Fitting a nanobody to the surface of TusB

A lone tryptophan sits near the start of a helix in TusB, a subunit of a bacterial sulfurtransferase complex. That helix and the neighbouring strands form the site for this nanobody. Every structure here is predicted, and every verdict on binding is drawn from those predictions, with nothing measured.

The target sequence: MLVLIKSSPDTDEGRRGLKMARDLSADIVFLQDGVYFALSEMIDGFCGTAYATEEDLALRGLRDRVNGVKVVGWEELVDMMADEEKVIGAI

The starting nanobody: QVQLQESGGGLVQPGGSLRLSCAASGTIVSEYVMGWYRQAPGKERELVASIVPEGVLLYAESVEGRFTISRDNVKNTLYLQMNSLKPEDTAMYYCRDVKRDSWGQGTQVTVSS

Here is the predicted structure of the unmutated complex.
């Protein structure tokens, strides 16, 4: 199960999405403004795998500043989404 | 068995528009991850746009703002609306059911003055 988060950590939507991924024991993908989660301590101790897209990180100048996430290309993300039983989002 | 049939390609001037269609059978375009890919001569095939069952849309940076992926669940058809076409968009365009790794035959788009 894969939960996609496009909303920033400063939003209720983004924080709800992270909580949903924890509650479902899902993996999580940060897109667009959601990639700011990769700079926050909010994902510390996350049990699933957390990803952020290279393209969205690069657009925001964040590629060298992420921690605790695997960086994936958006083509690789599409293959990941297709292999999942369920994709939720983007939140 | 998944079968995908692309159509709508052609020759168009820069700045023009085309709408590609992908008629699907053996899959349901609203229930699986679907994508449009393209391959220009001498280049690797690249992802252009994708749509997931929940309606999440992804676009290559080079086409964002110009291309729109959509689907018609009644006709079981995937679309790519291409606006503001550039010579760099010249390629063979393919529809794909990503999970089944099933490809259509492709439709040629040529953007030339």

Each mutant is built on the current lead, initially the starting nanobody, and compared with it. Swaps always refer to the binder.

The first mutant is E54Y+K99L. Glu54 in CDR2 rests against target Val87, and Lys99 in CDR3 against target Ala82. Computed binding drops sharply. No reliable pose emerges, so contacts cannot show which swap is responsible.

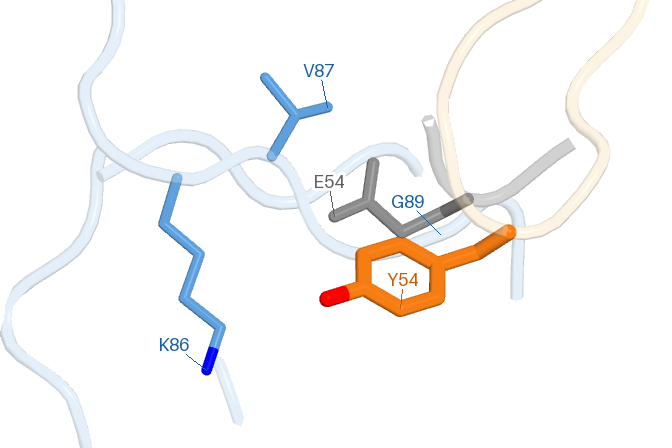
E54Y beside target Lys86, Val87 and Gly89, with the old side chain gray, the new one orange and target residues blue. These views use one predicted model apiece and draw its polar contacts as dashes; the discussion ignores those that don't recur across predictions.

In V33I+L58I, Val33 of CDR1 starts out touching target Met81 and Ala82, while Leu58 of CDR2 touches target Trp74, Leu77 and Met81. By the model, this mutant is less likely to bind. Its placement is uncertain, but both swaps stay hydrophobic, which suggests that shape matters.

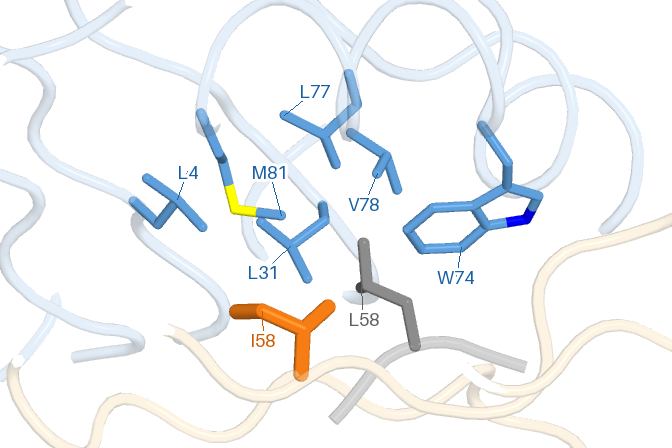
L58I near target Trp74, Leu77 and Met81.

V33A+S50G trims both Val33 and Ser50, a CDR2 residue lying against target Val78. Computed binding goes down, and the model cannot settle on a pose. The smaller residues may leave gaps along the helix.

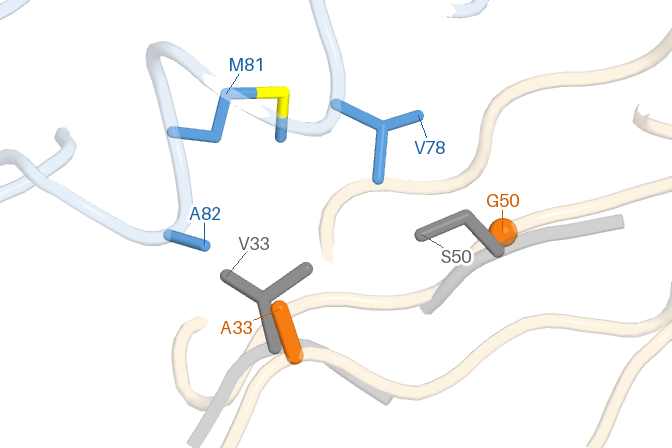
V33A and S50G with target Val78, Met81 and Ala82.

V52T+L57A changes two CDR2 residues: Val52, which meets target Met81, and Leu57, which has no consistent contact. Computed binding goes up, making this the current lead. Thr52 now meets target Val87. Binder Glu54, Leu58 and Val98 pick up target Lys86, Leu4 and Asp79 respectively, though Leu58 loosens from target Leu77. Threonine's hydroxyl may suit the partly polar edge of a strand, but either swap could be responsible.

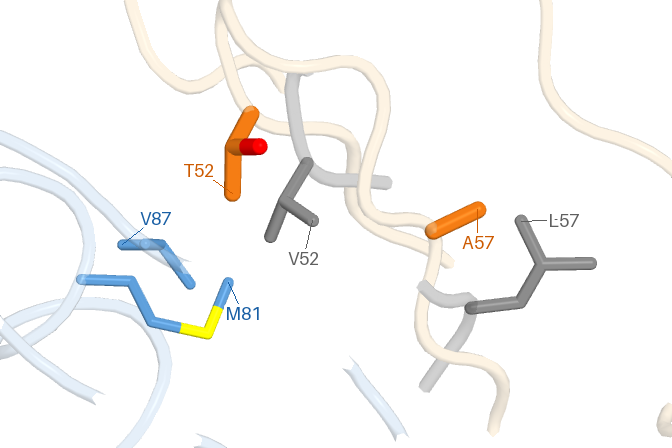
V52T and L57A with target Met81 and Val87.

L58V+V98Y shortens Leu58, now against target Leu4, Trp74 and Met81, and enlarges Val98 in CDR3, which covers target Val78, Asp79 and Ala82. The model finds binding less likely and offers no dependable pose. Valine may be too short to fill leucine's place.

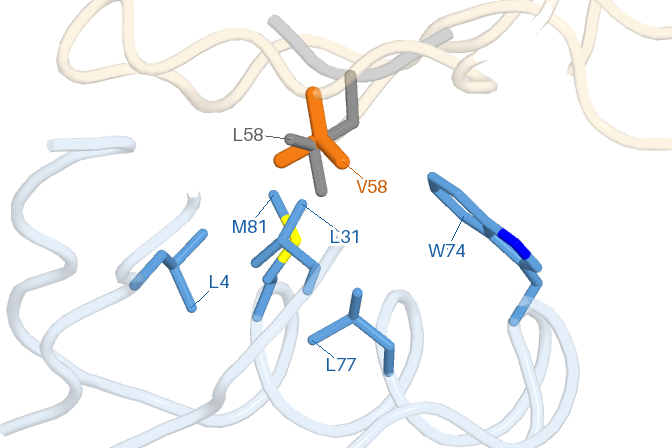
L58V among target Leu4, Trp74 and Met81.

Next is V56A+Y59D, also in CDR2. Val56 lies on target Val87 and Gly89, while Tyr59 only grazes target Trp74. Computed binding falls a long way, with no trustworthy pose. Lost hydrophobic cover over the strand is one possible cause, and the added charge is another.

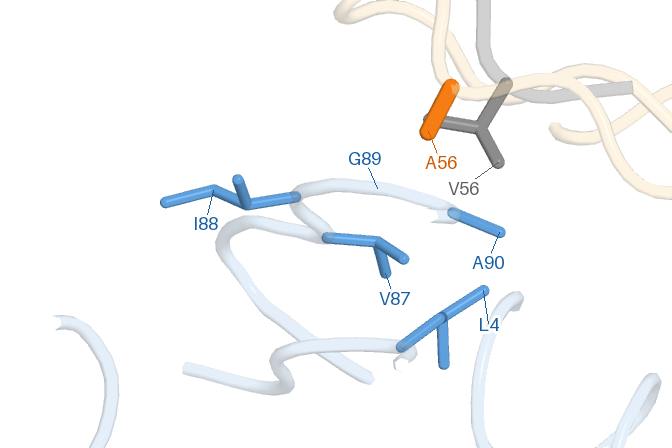
V56A near target Val87, Ile88 and Gly89.

I28D+V98W pairs a swap at Ile28, a CDR1 residue without a stable contact, with another at Val98 over the target helix. This mutant is more likely to bind, by the model, and becomes the current lead. Trp98 still touches target Val78 and Ala82 and makes a hydrogen bond to Asp79. Binder Tyr32 now leans on target Ala82 and bonds to its backbone, while Val33 loses target Met81. Tryptophan offers both a broad nonpolar face and an NH donor, a plausible match for this mixed surface, although Asp28 may contribute.

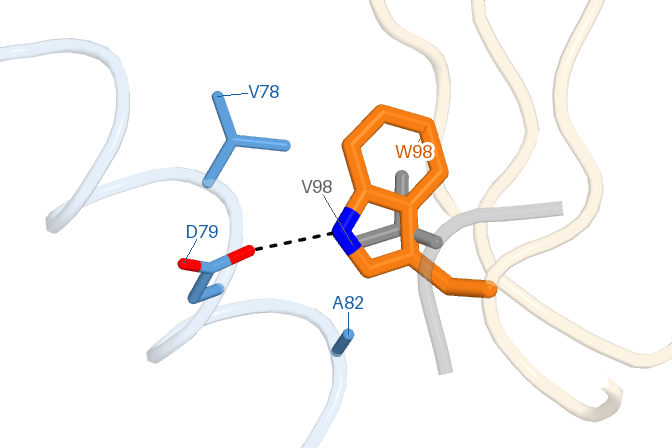
V98W with target Val78, Asp79 and Ala82.

Y32D+L58Y replaces that Tyr32 along with Leu58, which here touches target Leu4, Trp74, Leu77 and Met81. Predicted binding becomes far less likely. There is no firm pose to inspect, but a bulky, polar-tipped tyrosine may fit poorly in the hydrophobic patch, and aspartate may be unwelcome beside an acidic helix.

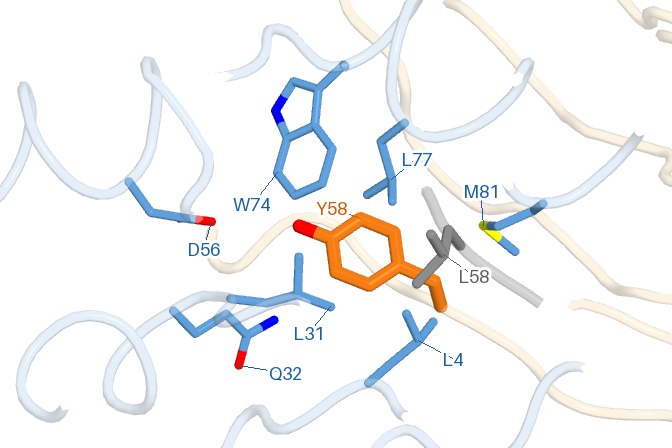
L58Y among target Leu4, Leu31, Trp74, Leu77 and Met81.

In V33L+Y59D, the outgoing Val33 touches only target Ala82, and Tyr59 brushes target Trp74. Computed binding rises, and both swaps pass into the current lead. Leu33 spans target Val78, Met81 and Ala82, Asp59 stays marginal, and Leu58 gains target Leu31. Leucine's longer reach is the likeliest explanation. Since Y59D is tolerated here, V56A looks the more probable cause of the earlier loss.

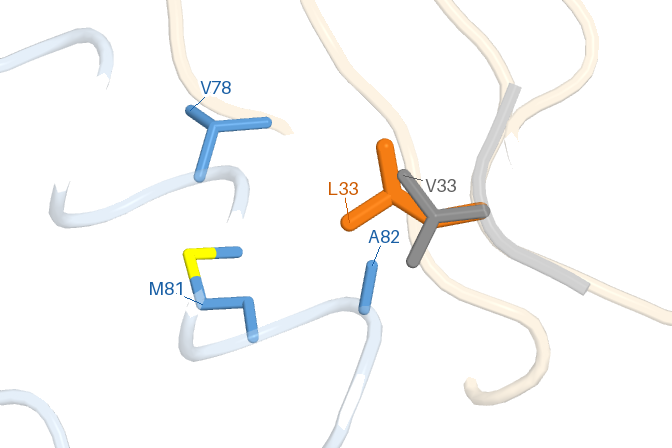
V33L with target Val78, Met81 and Ala82.

E31L+D101N removes two acids, Glu31 in CDR1 and Asp101 in CDR3, neither in regular contact with TusB. Computed binding is essentially unchanged, and the current lead stays. The new residues make no lasting contacts either, which probably explains the indifference.

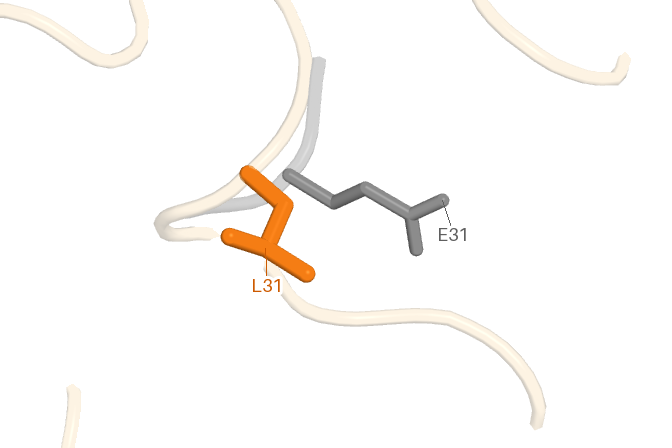
E31L, with no target residue close enough to draw.

S50I+L58I puts isoleucine in place of Ser50, against target Val78, and Leu58, against target Leu4, Leu31, Trp74 and Met81. The model rates it much less likely to bind and cannot place it reliably. Position 50 may lack room, and branching near the backbone may be awkward at 58.

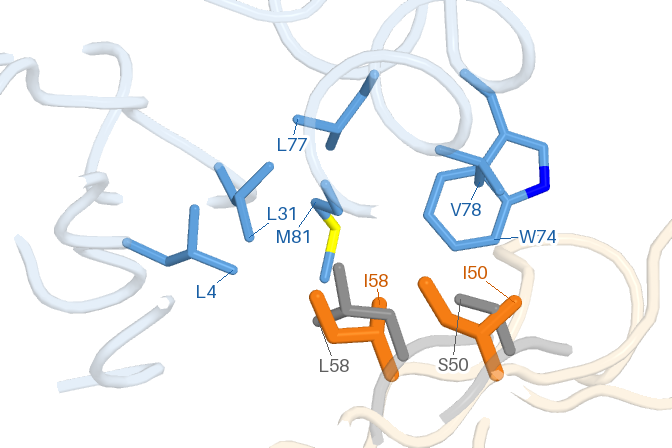
L58I and S50I near target Trp74, Val78 and Met81.

L33V+W98V restores two original valines. Leu33 covers target Val78, Met81 and Ala82, while Trp98 shares Val78 and Ala82 and bonds to Asp79. Computed binding goes down steeply. Val33 no longer reaches target Val78, and the hydrogen bond from position 98 disappears. Target Trp74 also loses its backbone hydrogen bond with binder Leu47 and its contact with binder Ala60. A salt bridge from binder Arg96 to target Asp79 returns, but apparently cannot make up for the pair of larger side chains.

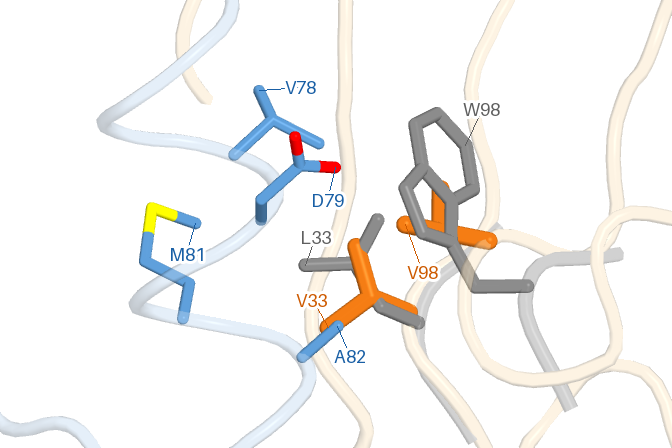
L33V and W98V with target Val78, Asp79, Met81 and Ala82.

T52F+W98R alters Thr52, on target Val87, and Trp98, on the helix. Binding is far less likely by the model, and no clear pose results. Arginine could in principle pair with target Asp79, but it lacks tryptophan's broad nonpolar face, and phenylalanine may crowd the strand.

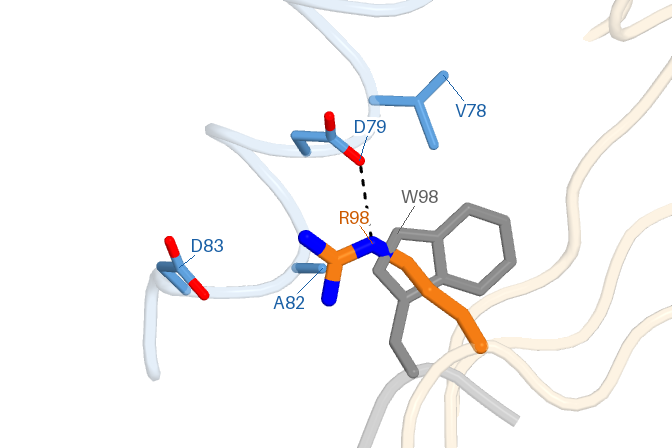
W98R near target Val78, Asp79, Ala82 and Asp83.

Y32N+L58I exchanges Tyr32, bonded to the backbone of target Ala82, and Leu58 in its hydrophobic patch. There is a large fall in computed binding. Asn32 has no steady partner. Ile58 touches target Trp74, Leu77 and Met81 but misses Leu4 and Leu31, and binder Glu54 loses a hydrogen bond to the backbone of target Val87. Isoleucine seems to reach the helix but not the strands beside it.

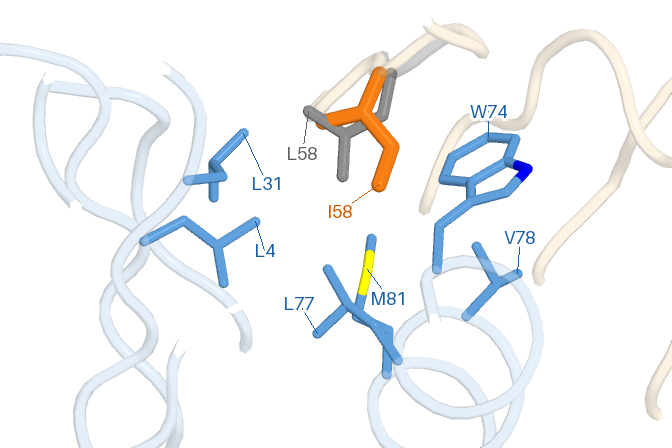
L58I with target Leu4, Leu31, Trp74, Leu77 and Met81.

Y32T+R96G again replaces Tyr32, this time with Arg96 of CDR3, which only skims target Asp79. Computed binding holds about level, so the current lead is kept. Neither new residue holds a contact. Binder Trp98 adds packing against target Glu75 and Asp79, Thr52 shifts from target Val87 to Met81, and Leu47 lets go of target Glu75. Tyr32 therefore looks dispensable, which points toward L58I as the previous mutant's main problem.

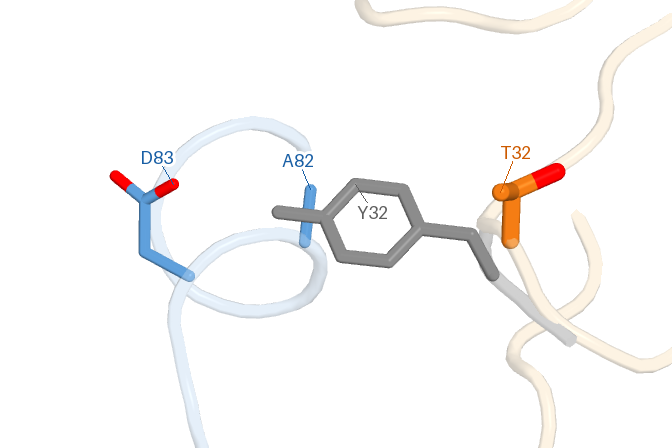
Y32T beside target Ala82 and Asp83.

E54L+R96G combines the same arginine swap with one at Glu54, which lies along target Lys86 and bonds to the backbone of Val87. Computed binding declines. Leu54 only brushes target Glu85 and Lys86. Other contacts shift much as in the previous mutant, and Trp98 also loses target Ala82. Because R96G was tolerated there, the missing glutamate hydrogen bond is the likelier cause.

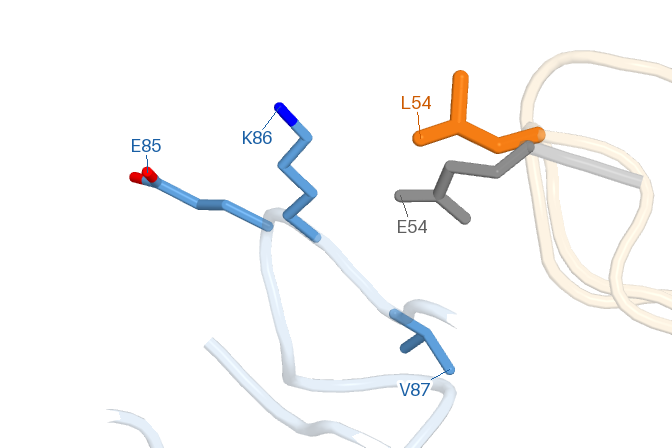
E54L near target Glu85, Lys86 and Val87.

The best design overall carries I28D+V33L+V52T+L57A+Y59D+V98W. By the model it is far more likely to bind than the start, though confidence in its predicted interface is only moderate.

Its sequence: QVQLQESGGGLVQPGGSLRLSCAASGTDVSEYLMGWYRQAPGKERELVASITPEGVALDAESVEGRFTISRDNVKNTLYLQMNSLKPEDTAMYYCRDWKRDSWGQGTQVTVSS

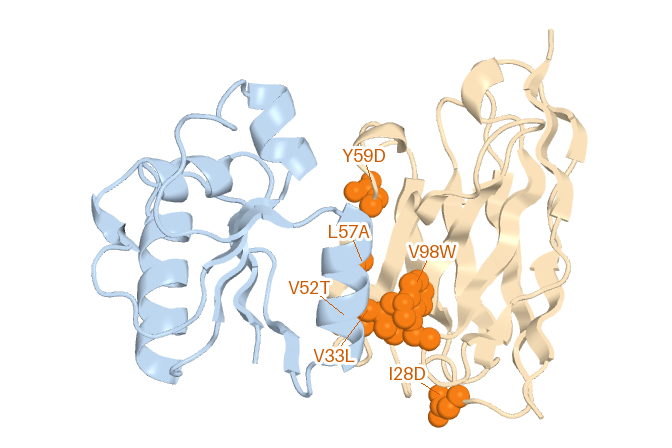
The final complex, with the target pale blue, the binder pale orange and side chains that differ from the start as orange spheres.

The predictions favor a binder that covers the TusB helix with well-fitted hydrophobic side chains. Leucine at 58 reaches into the patch formed by target Leu4, Leu31, Trp74 and Met81. Leucine at 33 spans target Val78, Met81 and Ala82, and tryptophan at 98 combines packing with a hydrogen bond to target Asp79. Framework Leu47 and Ala60 flank target Trp74, with a small Ser50 against target Val78. Along the strand around target Val87, the favored set is a compact Thr52, a hydrogen-bonding Glu54 and a nonpolar Val56. Binder positions 31, 96 and 101 look more forgiving.

Since the swaps came in pairs, advice on any single position is an inference. The strongest warning is against replacing Leu58: every mutant with isoleucine, valine or tyrosine there lost predicted binding. The predictions also discourage shrinking 33 or 56, adding bulk at 50 or 52, making 54 hydrophobic, and trading Trp98 for valine or arginine.